The surface we are looking at belongs to a VOC domain-containing protein. The binder covers parts of two helices and the loops nearby, a patch that combines charged side chains with a phenylalanine and two neighboring tyrosines.

Here is the target: MKMRRIDHLVLTVSDLEACKRFYHEVFDMPVIDDQTNDDVVTLRCGHQLIRLQKTDRANPLVAKHPTVGAADFCMIVGDQLEDVLHHLKSYYVEVITNEPIVKHGSEGEMRSIYLYDPDQNLLEISTYANK

And here is the starting design, a minibinder of 84 residues: MSEKELLDSFIRFIVEQEKKGLPEDAPLIEVVKLFKKALKEQGIEVSEEELAKVIKKMRKLGYLIGIYPLASRGREYYEKLKSQ

A model of the two together, with the target as the first chain:
């Protein structure tokens, strides 16, 4: 058996519209399957999808412990990190790290900054040094 | 202005603007721009650092969520401010 890639990630959120707006406007992620009235929002992040869903959703196919703020994941940005920092500041979004941190990702060495989304999910925003 | 005074002033401003037709889903950054302009017209200058501290505190207290200007908990806090 050979897994190929992650297709999508599901986030448990407290407020679908606030989180949709945050990801759509701050990270410029298109909304491609707006099911807000159905308690699910789908956003595109490159070749992957991010799905937002509420904890009280009547769906038997959910995580065993769907928990607000439990996610911790990394997204790659194409912009210079200095421009990303300026952009986040314009939205009054605090970056946790004083300086970008050197990390290792799937394509080698990367530079990373960290922030929280509206539900305190940990977001790592990274660029690869050789890209 | 103290951080508390600035926070209280901003919450009062948001509600006052909503009474004048500001949508409740107005972008936070546009409401902050309006607030800074209103303070400047009163002869009050505030730094971006002071505003960032207020917004951070409002988020921590749940008075605003994400990039919306005022959440339900912030509206409940406003009701307490009205009585002062």
């Amino acid at each position: 058996m050979k897994m190929r890639r992650i297709d999508h990630l599901v986030l448990t959120v407290s407020d679908l519209e606030a989180c949709k707006r945050f990801y759509h406007e701050v990270f410029d992620m298109p909304v491609i399957d707006d099911q807000t009235n159905d308690d699910v929002v789908t956003l595109r992040c490159g070749h992957q999808l991010i799905r937002l869903q509420k904890t009280d959703r009547a769906n038997p196919l959910v995580a065993k412990h769907p928990t607000v703020g439990a996610a911790d994941f990394c997204m790659i940005v194409g912009d210079q990190l200095e421009d990303v920092l300026h952009h986040l500041k314009s939205y009054y979004v605090e970056v946790i790290t004083n300086e970008p941190i050197v990390k290792h990702g799937s394509e080698g060495e990367m530079r990373s900054i960290y922030l929280y989304d509206p539900d305190q999910n940990l977001l790592e925003i990274s660029t690869y040094a050789n890209k | 202005m103290s951080e508390k005074e600035l926070l209280d002033s901003f919450i009062r401003f948001i509600v006052e603007q909503e009474k004048k037709g500001l949508p409740e889903d107005a972008p936070l950054i546009e409401v902050v721009k309006l607030f800074k302009k209103a303070l400047k017209e009163q002869g009050i200058e505030v730094s971006e650092e002071e505003l960032a501290k207020v917004i951070k505190k409002m988020r921590k207290l749940g008075y605003l969520i994400g990039i919306y200007p005022l959440a339900s908990r912030g509206r409940e806090y406003y009701e307490k401010l009205k009585s002062q």

Every structure and effect on binding here is a computer model's presumably reasonable guess, not a measurement. Each mutant is made from the best design so far, the template, and compared with it. At the outset, the binder's second and third helices meet target Tyr91, Tyr92 and Glu94, while its loops reach target Ala18, Arg21 and Glu25.

We begin with Pro27His and Ile29Pro, which the modeled complex suggests tighten binding. The loop proline at 27 only grazes target Arg21, whereas histidine rests against target Glu25 and hydrogen-bonds to Tyr91. In the second helix, Pro29 keeps isoleucine's contact with target Tyr91 and adds Ser90. Elsewhere, binder Ala26 gains a backbone hydrogen bond to target Arg21, and binder Leu51 and Ala52 meet target Tyr92, though binder Tyr68 leaves target Ala18. The fit seems closer, but we cannot divide the credit. Both edits enter the template.

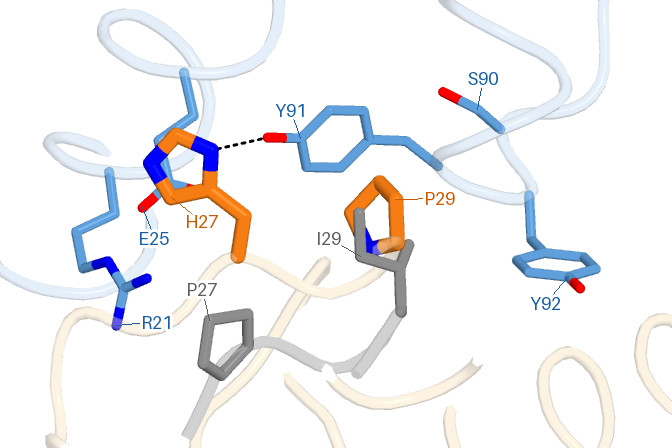
Pro27His and Ile29Pro, with old side chains gray, new ones orange, and target residues, including Glu25, Ser90 and Tyr91, blue. Throughout, dashed lines are the polar contacts of just the one model drawn; the text goes by what most predictions agree on, which may be fewer bonds.

The mutant with Gly66Gln and Arg73Lys is predicted to bind far less tightly than the template. Loop residue Gly66 just brushes target Pro118, and Arg73, in the fourth helix, has no lasting target contact. The mutant cannot be placed reliably on the target. Perhaps the loop needs glycine's small size, although either edit could be responsible.

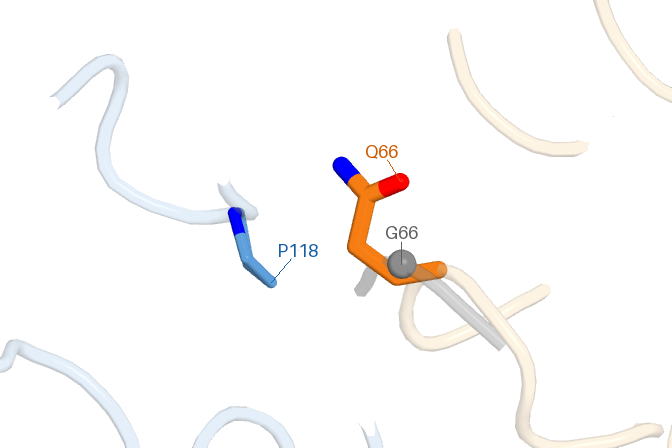
Gly66Gln beside target Pro118.

With Ala26Tyr and Arg59Tyr, the computed affinity trails the template's by a wide margin. Ala26 makes its backbone hydrogen bond to target Arg21, and Arg59, in the third helix, bonds to the backbone of target Tyr91 and Tyr92. No trustworthy complex emerges for the mutant. Tyrosine may crowd the loop at 26, or fail to replace arginine's long reach and hydrogen-bond donors.

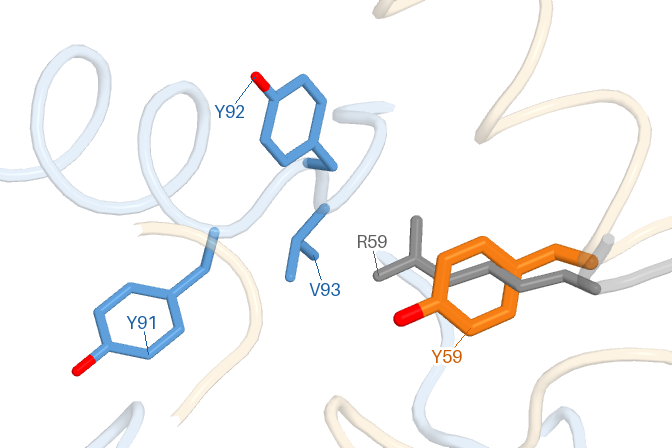
Arg59Tyr with target Tyr91, Tyr92 and Val93.

Put Ile67Val on the binder, and predicted binding goes up. This loop isoleucine lies against target Arg21, Phe22, Glu25 and Tyr91. Valine keeps all but Glu25, and binder Arg59 stops packing against target Tyr92. Those losses do not explain a gain, though a shorter branched side chain may settle more easily here. Val67 is carried forward.

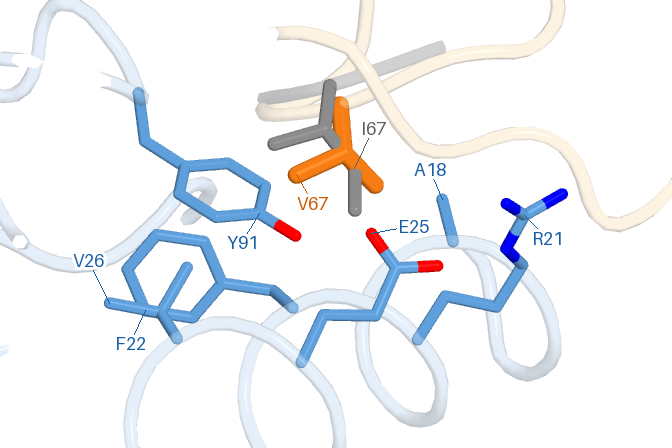
Ile67Val among target Arg21, Phe22, Glu25 and Tyr91.

Following His27Pro, Pro29Ile, Leu51Met and Val67Ile, the modeled complex is much less stable. Position 27 gives up target Glu25 and Tyr91, position 29 loses target Ser90, and position 67 regains target Glu25. Methionine at 51, in the third helix, touches target Tyr92 as leucine does. Binder Leu28 leaves target Tyr91, and binder Glu24 and Tyr68 lose backbone hydrogen bonds to target Arg21, although Tyr68 gains packing nearby. Apart from Met51 this is the starting sequence, so undoing the earlier gains is the likely cause.

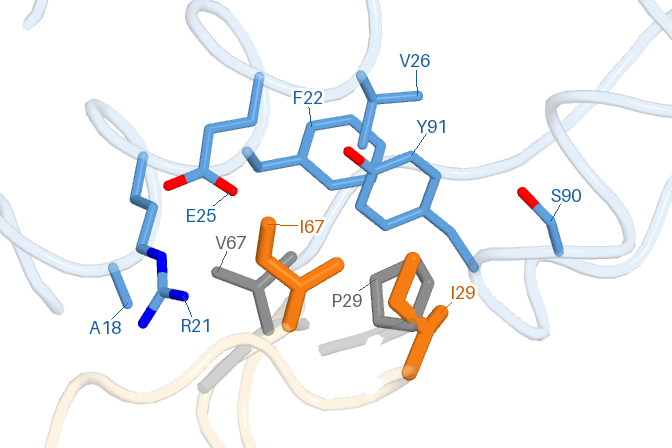
Val67Ile and Pro29Ile with target Arg21, Glu25, Ser90 and Tyr91.

For Ala26Gln, Pro29Lys, Val32Trp and Arg59Trp, the prediction is far worse binding. In the template, Ala26 bonds to target Arg21, Pro29 covers target Ser90 and Tyr91, Val32 in the second helix meets target Tyr92, and Arg59 holds the backbone of both tyrosines. The mutant finds no convincing position. Bulky tryptophans could obstruct this patch, but no single edit can be blamed.

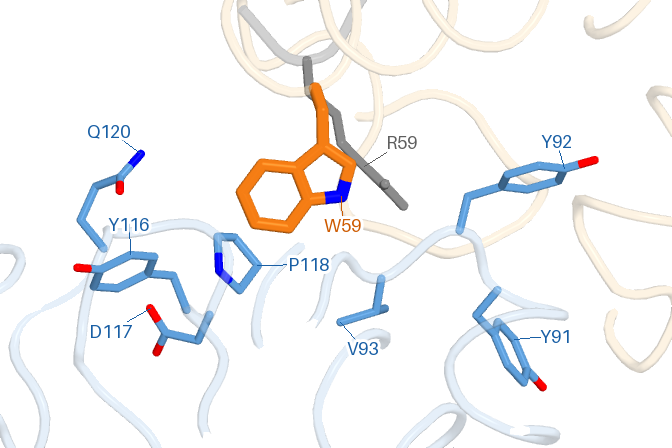
Arg59Trp near target Tyr91, Tyr92, Val93 and Pro118.

Modeling suggests that Leu51Lys with Pro69Gln greatly loosens binding. Leu51 leans on target Tyr92, and loop residue Pro69 on target Arg21. Where their replacements sit is uncertain. A charge in place of leucine's hydrophobic surface might hurt, as might losing proline's restraint on the loop.

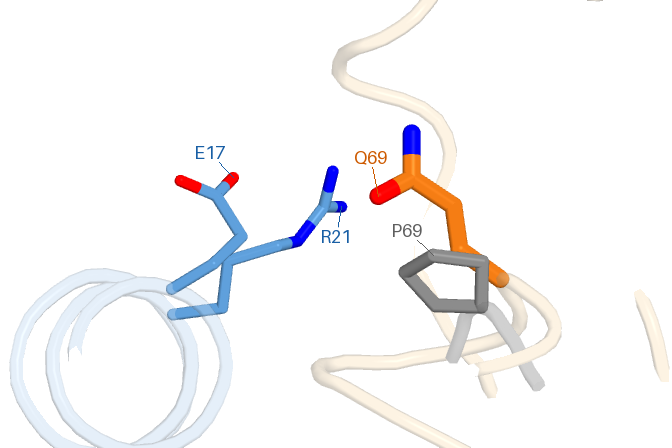
Pro69Gln with target Glu17 and Arg21.

Taken alone, Ile65Phe is expected to bind less tightly than the template. The loop isoleucine touches target Asp15 and Ala18; phenylalanine keeps Ala18 but trades Asp15 for Cys19 and Pro118. Binder Tyr68 gains packing against target Glu17, Ala18 and Arg21, yet both it and binder Glu24 lose their backbone hydrogen bonds to that arginine. The ring seems to shift the loops, at a cost the extra packing does not repay.

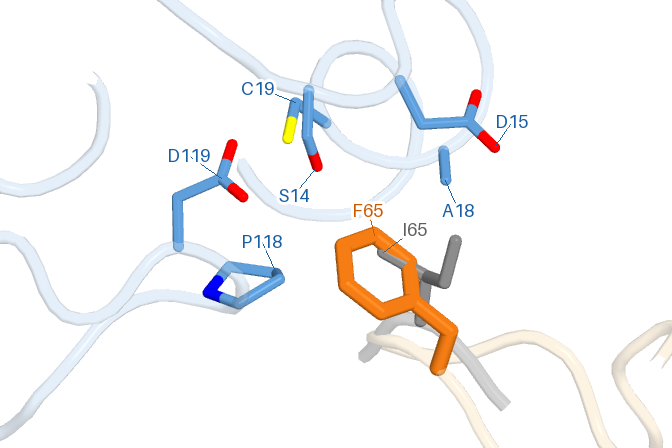
Ile65Phe among target Asp15, Ala18, Cys19 and Pro118.

The predicted affinity with Gly66Ile falls far below the template's. Glycine only skims target Phe22 and Pro118, and with isoleucine no dependable binding arrangement appears. Together with the earlier glutamine, this suggests that the loop lacks room for a large side chain, or needs a backbone shape that glycine adopts most easily.

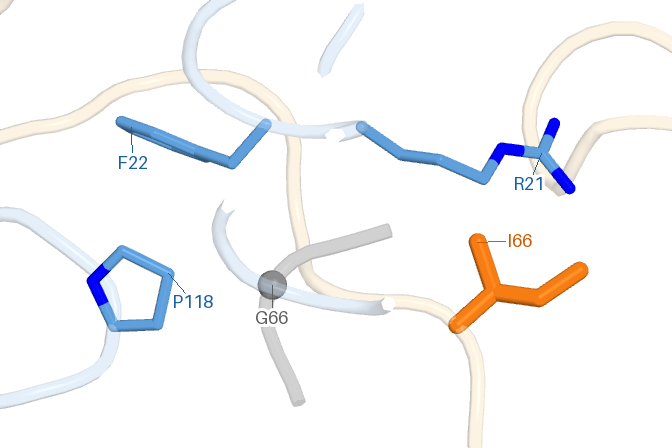
Gly66Ile, laid onto the template's pose, with target Arg21, Phe22 and Pro118.

With Lys53Ser and Tyr68Ala on the binder, computed binding rises. Position 53, in the third helix, makes no consistent target contact before or after. At loop position 68, a backbone hydrogen bond to target Arg21 gives way to alanine packing against that residue. The ring appears dispensable, though we cannot tell which edit helps. Both join the template.

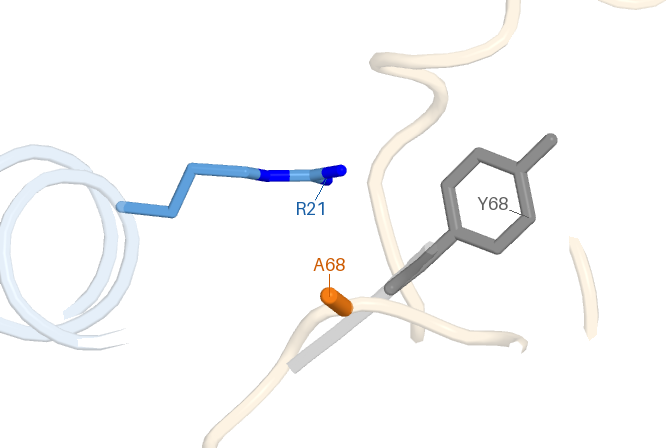
Tyr68Ala beside target Arg21.

After Asp25His, Leu28Gly, Val32Ile and Leu51Ile, the complex is predicted to be far less stable. The template's loop residue Asp25 has a backbone hydrogen bond to target Arg21, Leu28 meets target Tyr91, and Val32 and Leu51 meet target Tyr92. The new contacts are too uncertain to read. Glycine removes a hydrophobic side chain and may weaken the second helix, but the other edits could matter too.

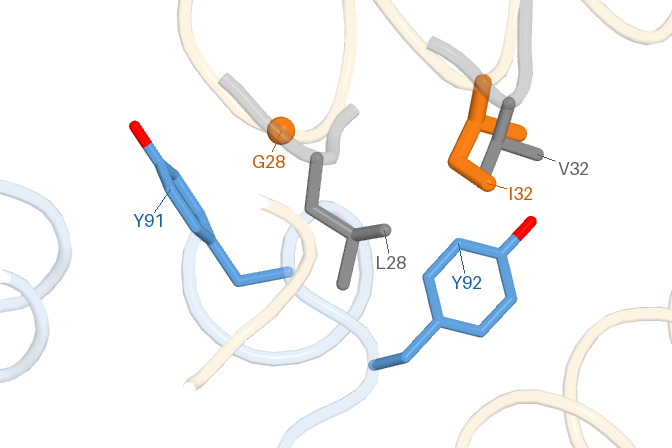
Leu28Gly and Val32Ile with target Tyr91 and Tyr92.

On His27Met and Val32Tyr, the computed verdict is much worse. Methionine touches target Tyr91 but lacks histidine's hydrogen bond to it and the contact with Glu25. Tyr32 keeps valine's packing against target Tyr92 and adds a hydrogen bond. Meanwhile, binder Leu28, Pro29 and Leu51 lose target Tyr91, Ser90 and Tyr92, respectively. The new bond apparently cannot make up for the disruption around it.

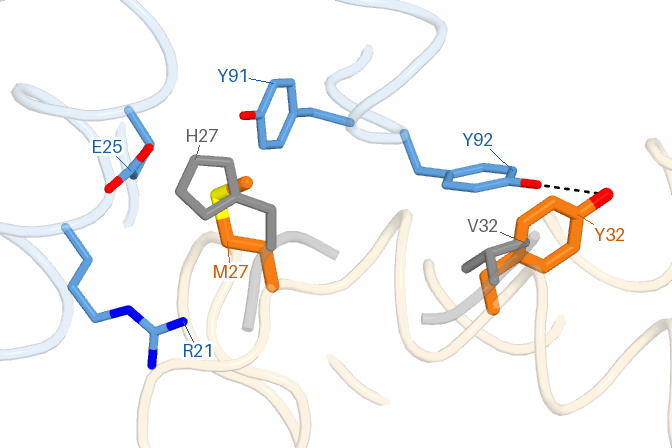
His27Met and Val32Tyr with target Glu25, Tyr91 and Tyr92.

The model suggests that Ile55Asn sharply weakens binding. Isoleucine presses on target Tyr92 from the third helix, and the mutant has no credible placement. Asparagine is polar and less suited to helices, so it probably removes hydrophobic support for the ring and may unsettle the binder itself.

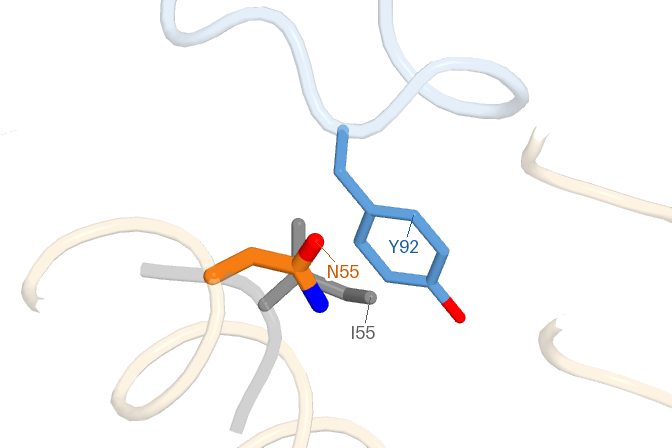
Ile55Asn beside target Tyr92.

On its own, Leu28Trp is expected to grip the target far less tightly than the template does. Both side chains contact target Tyr91, but with tryptophan, binder Asp25 loses its backbone hydrogen bond to target Arg21, and binder His27 leaves target Glu25. The large ring plausibly displaces the adjoining loop.

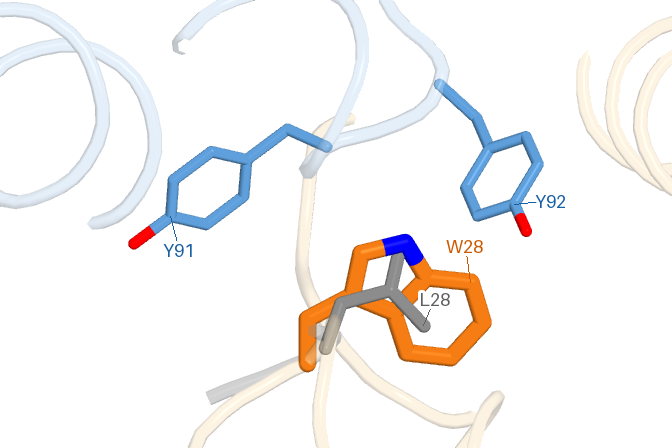
Leu28Trp with target Tyr91 and Tyr92.

The modeled affinity conferred by Gln17Glu, Glu18Gln, Leu51Met and Leu64Met exceeds the template's. Binder positions 17 and 18, in the first helix, and 64, in a loop, have no persistent target contact either way. Met51 preserves leucine's packing against target Tyr92, and binder Val67 now reaches target Val26. Flexible methionine may allow a better fit, but the contacts do not single out a cause. All these edits are kept.

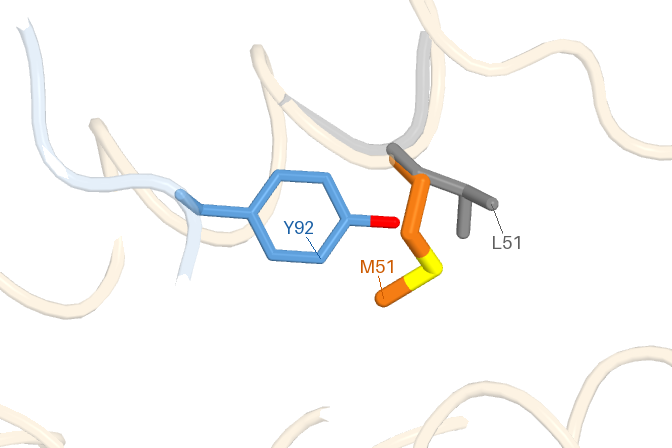
Leu51Met beside target Tyr92.

Put Pro29Ala on the binder, and predicted binding drops steeply. Proline lies against target Ser90 and Tyr91, while alanine hardly reaches Ser90, and binder Val67 also loses target Val26. Since isoleucine and lysine here also belong to poorer mutants, proline's compact, rigid ring may matter more than size alone.

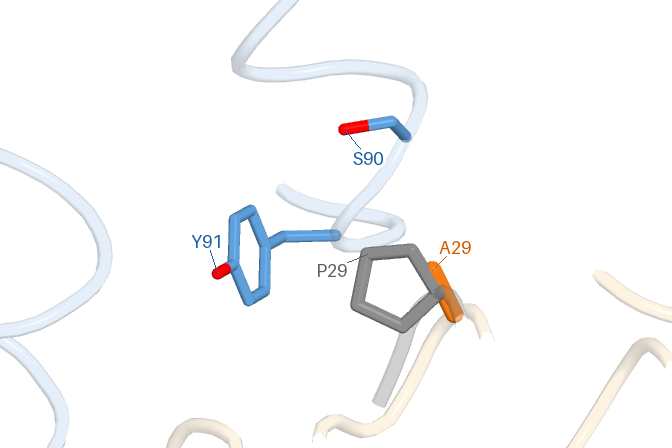
Pro29Ala with target Ser90 and Tyr91.

The best design overall therefore carries Gln17Glu, Glu18Gln, Pro27His, Ile29Pro, Leu51Met, Lys53Ser, Leu64Met, Ile67Val and Tyr68Ala. It is predicted to bind far better than the start, with a confidently modeled interface.

Here is its sequence: MSEKELLDSFIRFIVEEQKKGLPEDAHLPEVVKLFKKALKEQGIEVSEEEMASVIKKMRKLGYMIGVAPLASRGREYYEKLKSQ

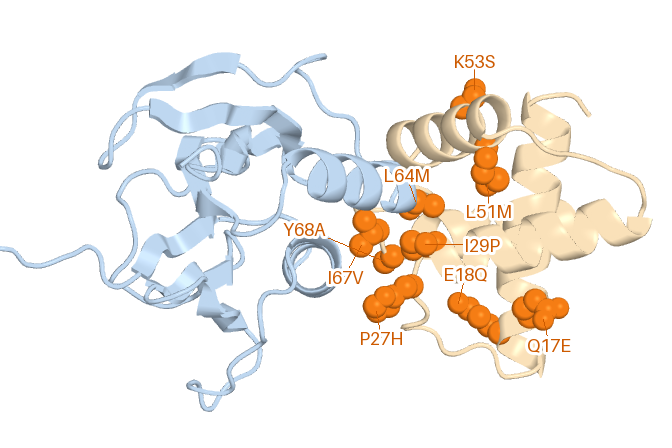
The whole final complex, with the target pale blue, the binder pale orange, and side chains that differ from the start as orange spheres.

So what does this target want? Around its Tyr91 and Tyr92, the predictions favor moderately sized hydrophobic side chains: binder Leu28, Pro29, Val32, Ala52 and Ile55, with methionine or leucine at 51. Polar contacts border that patch. Binder His27 bonds to target Tyr91, and binder Arg59 to the backbone of both tyrosines. Binder Glu48 bonds to target Tyr92, and binder Lys56 forms a salt bridge with target Glu94, though no mutant tests either.

Along the target helix bearing Arg21, the predictions favor backbone hydrogen bonds from binder Glu24 and Ala26, and a compact binder loop of Ile65, Gly66, Val67 and Ala68. They argue against large aromatics at binder positions 28 and 65, bulk at 66, a polar residue at 55 and the loss of proline at 29. Less certainly, because those edits come in combinations, they also disfavor aromatics at 32 and 59 and a charge at 51.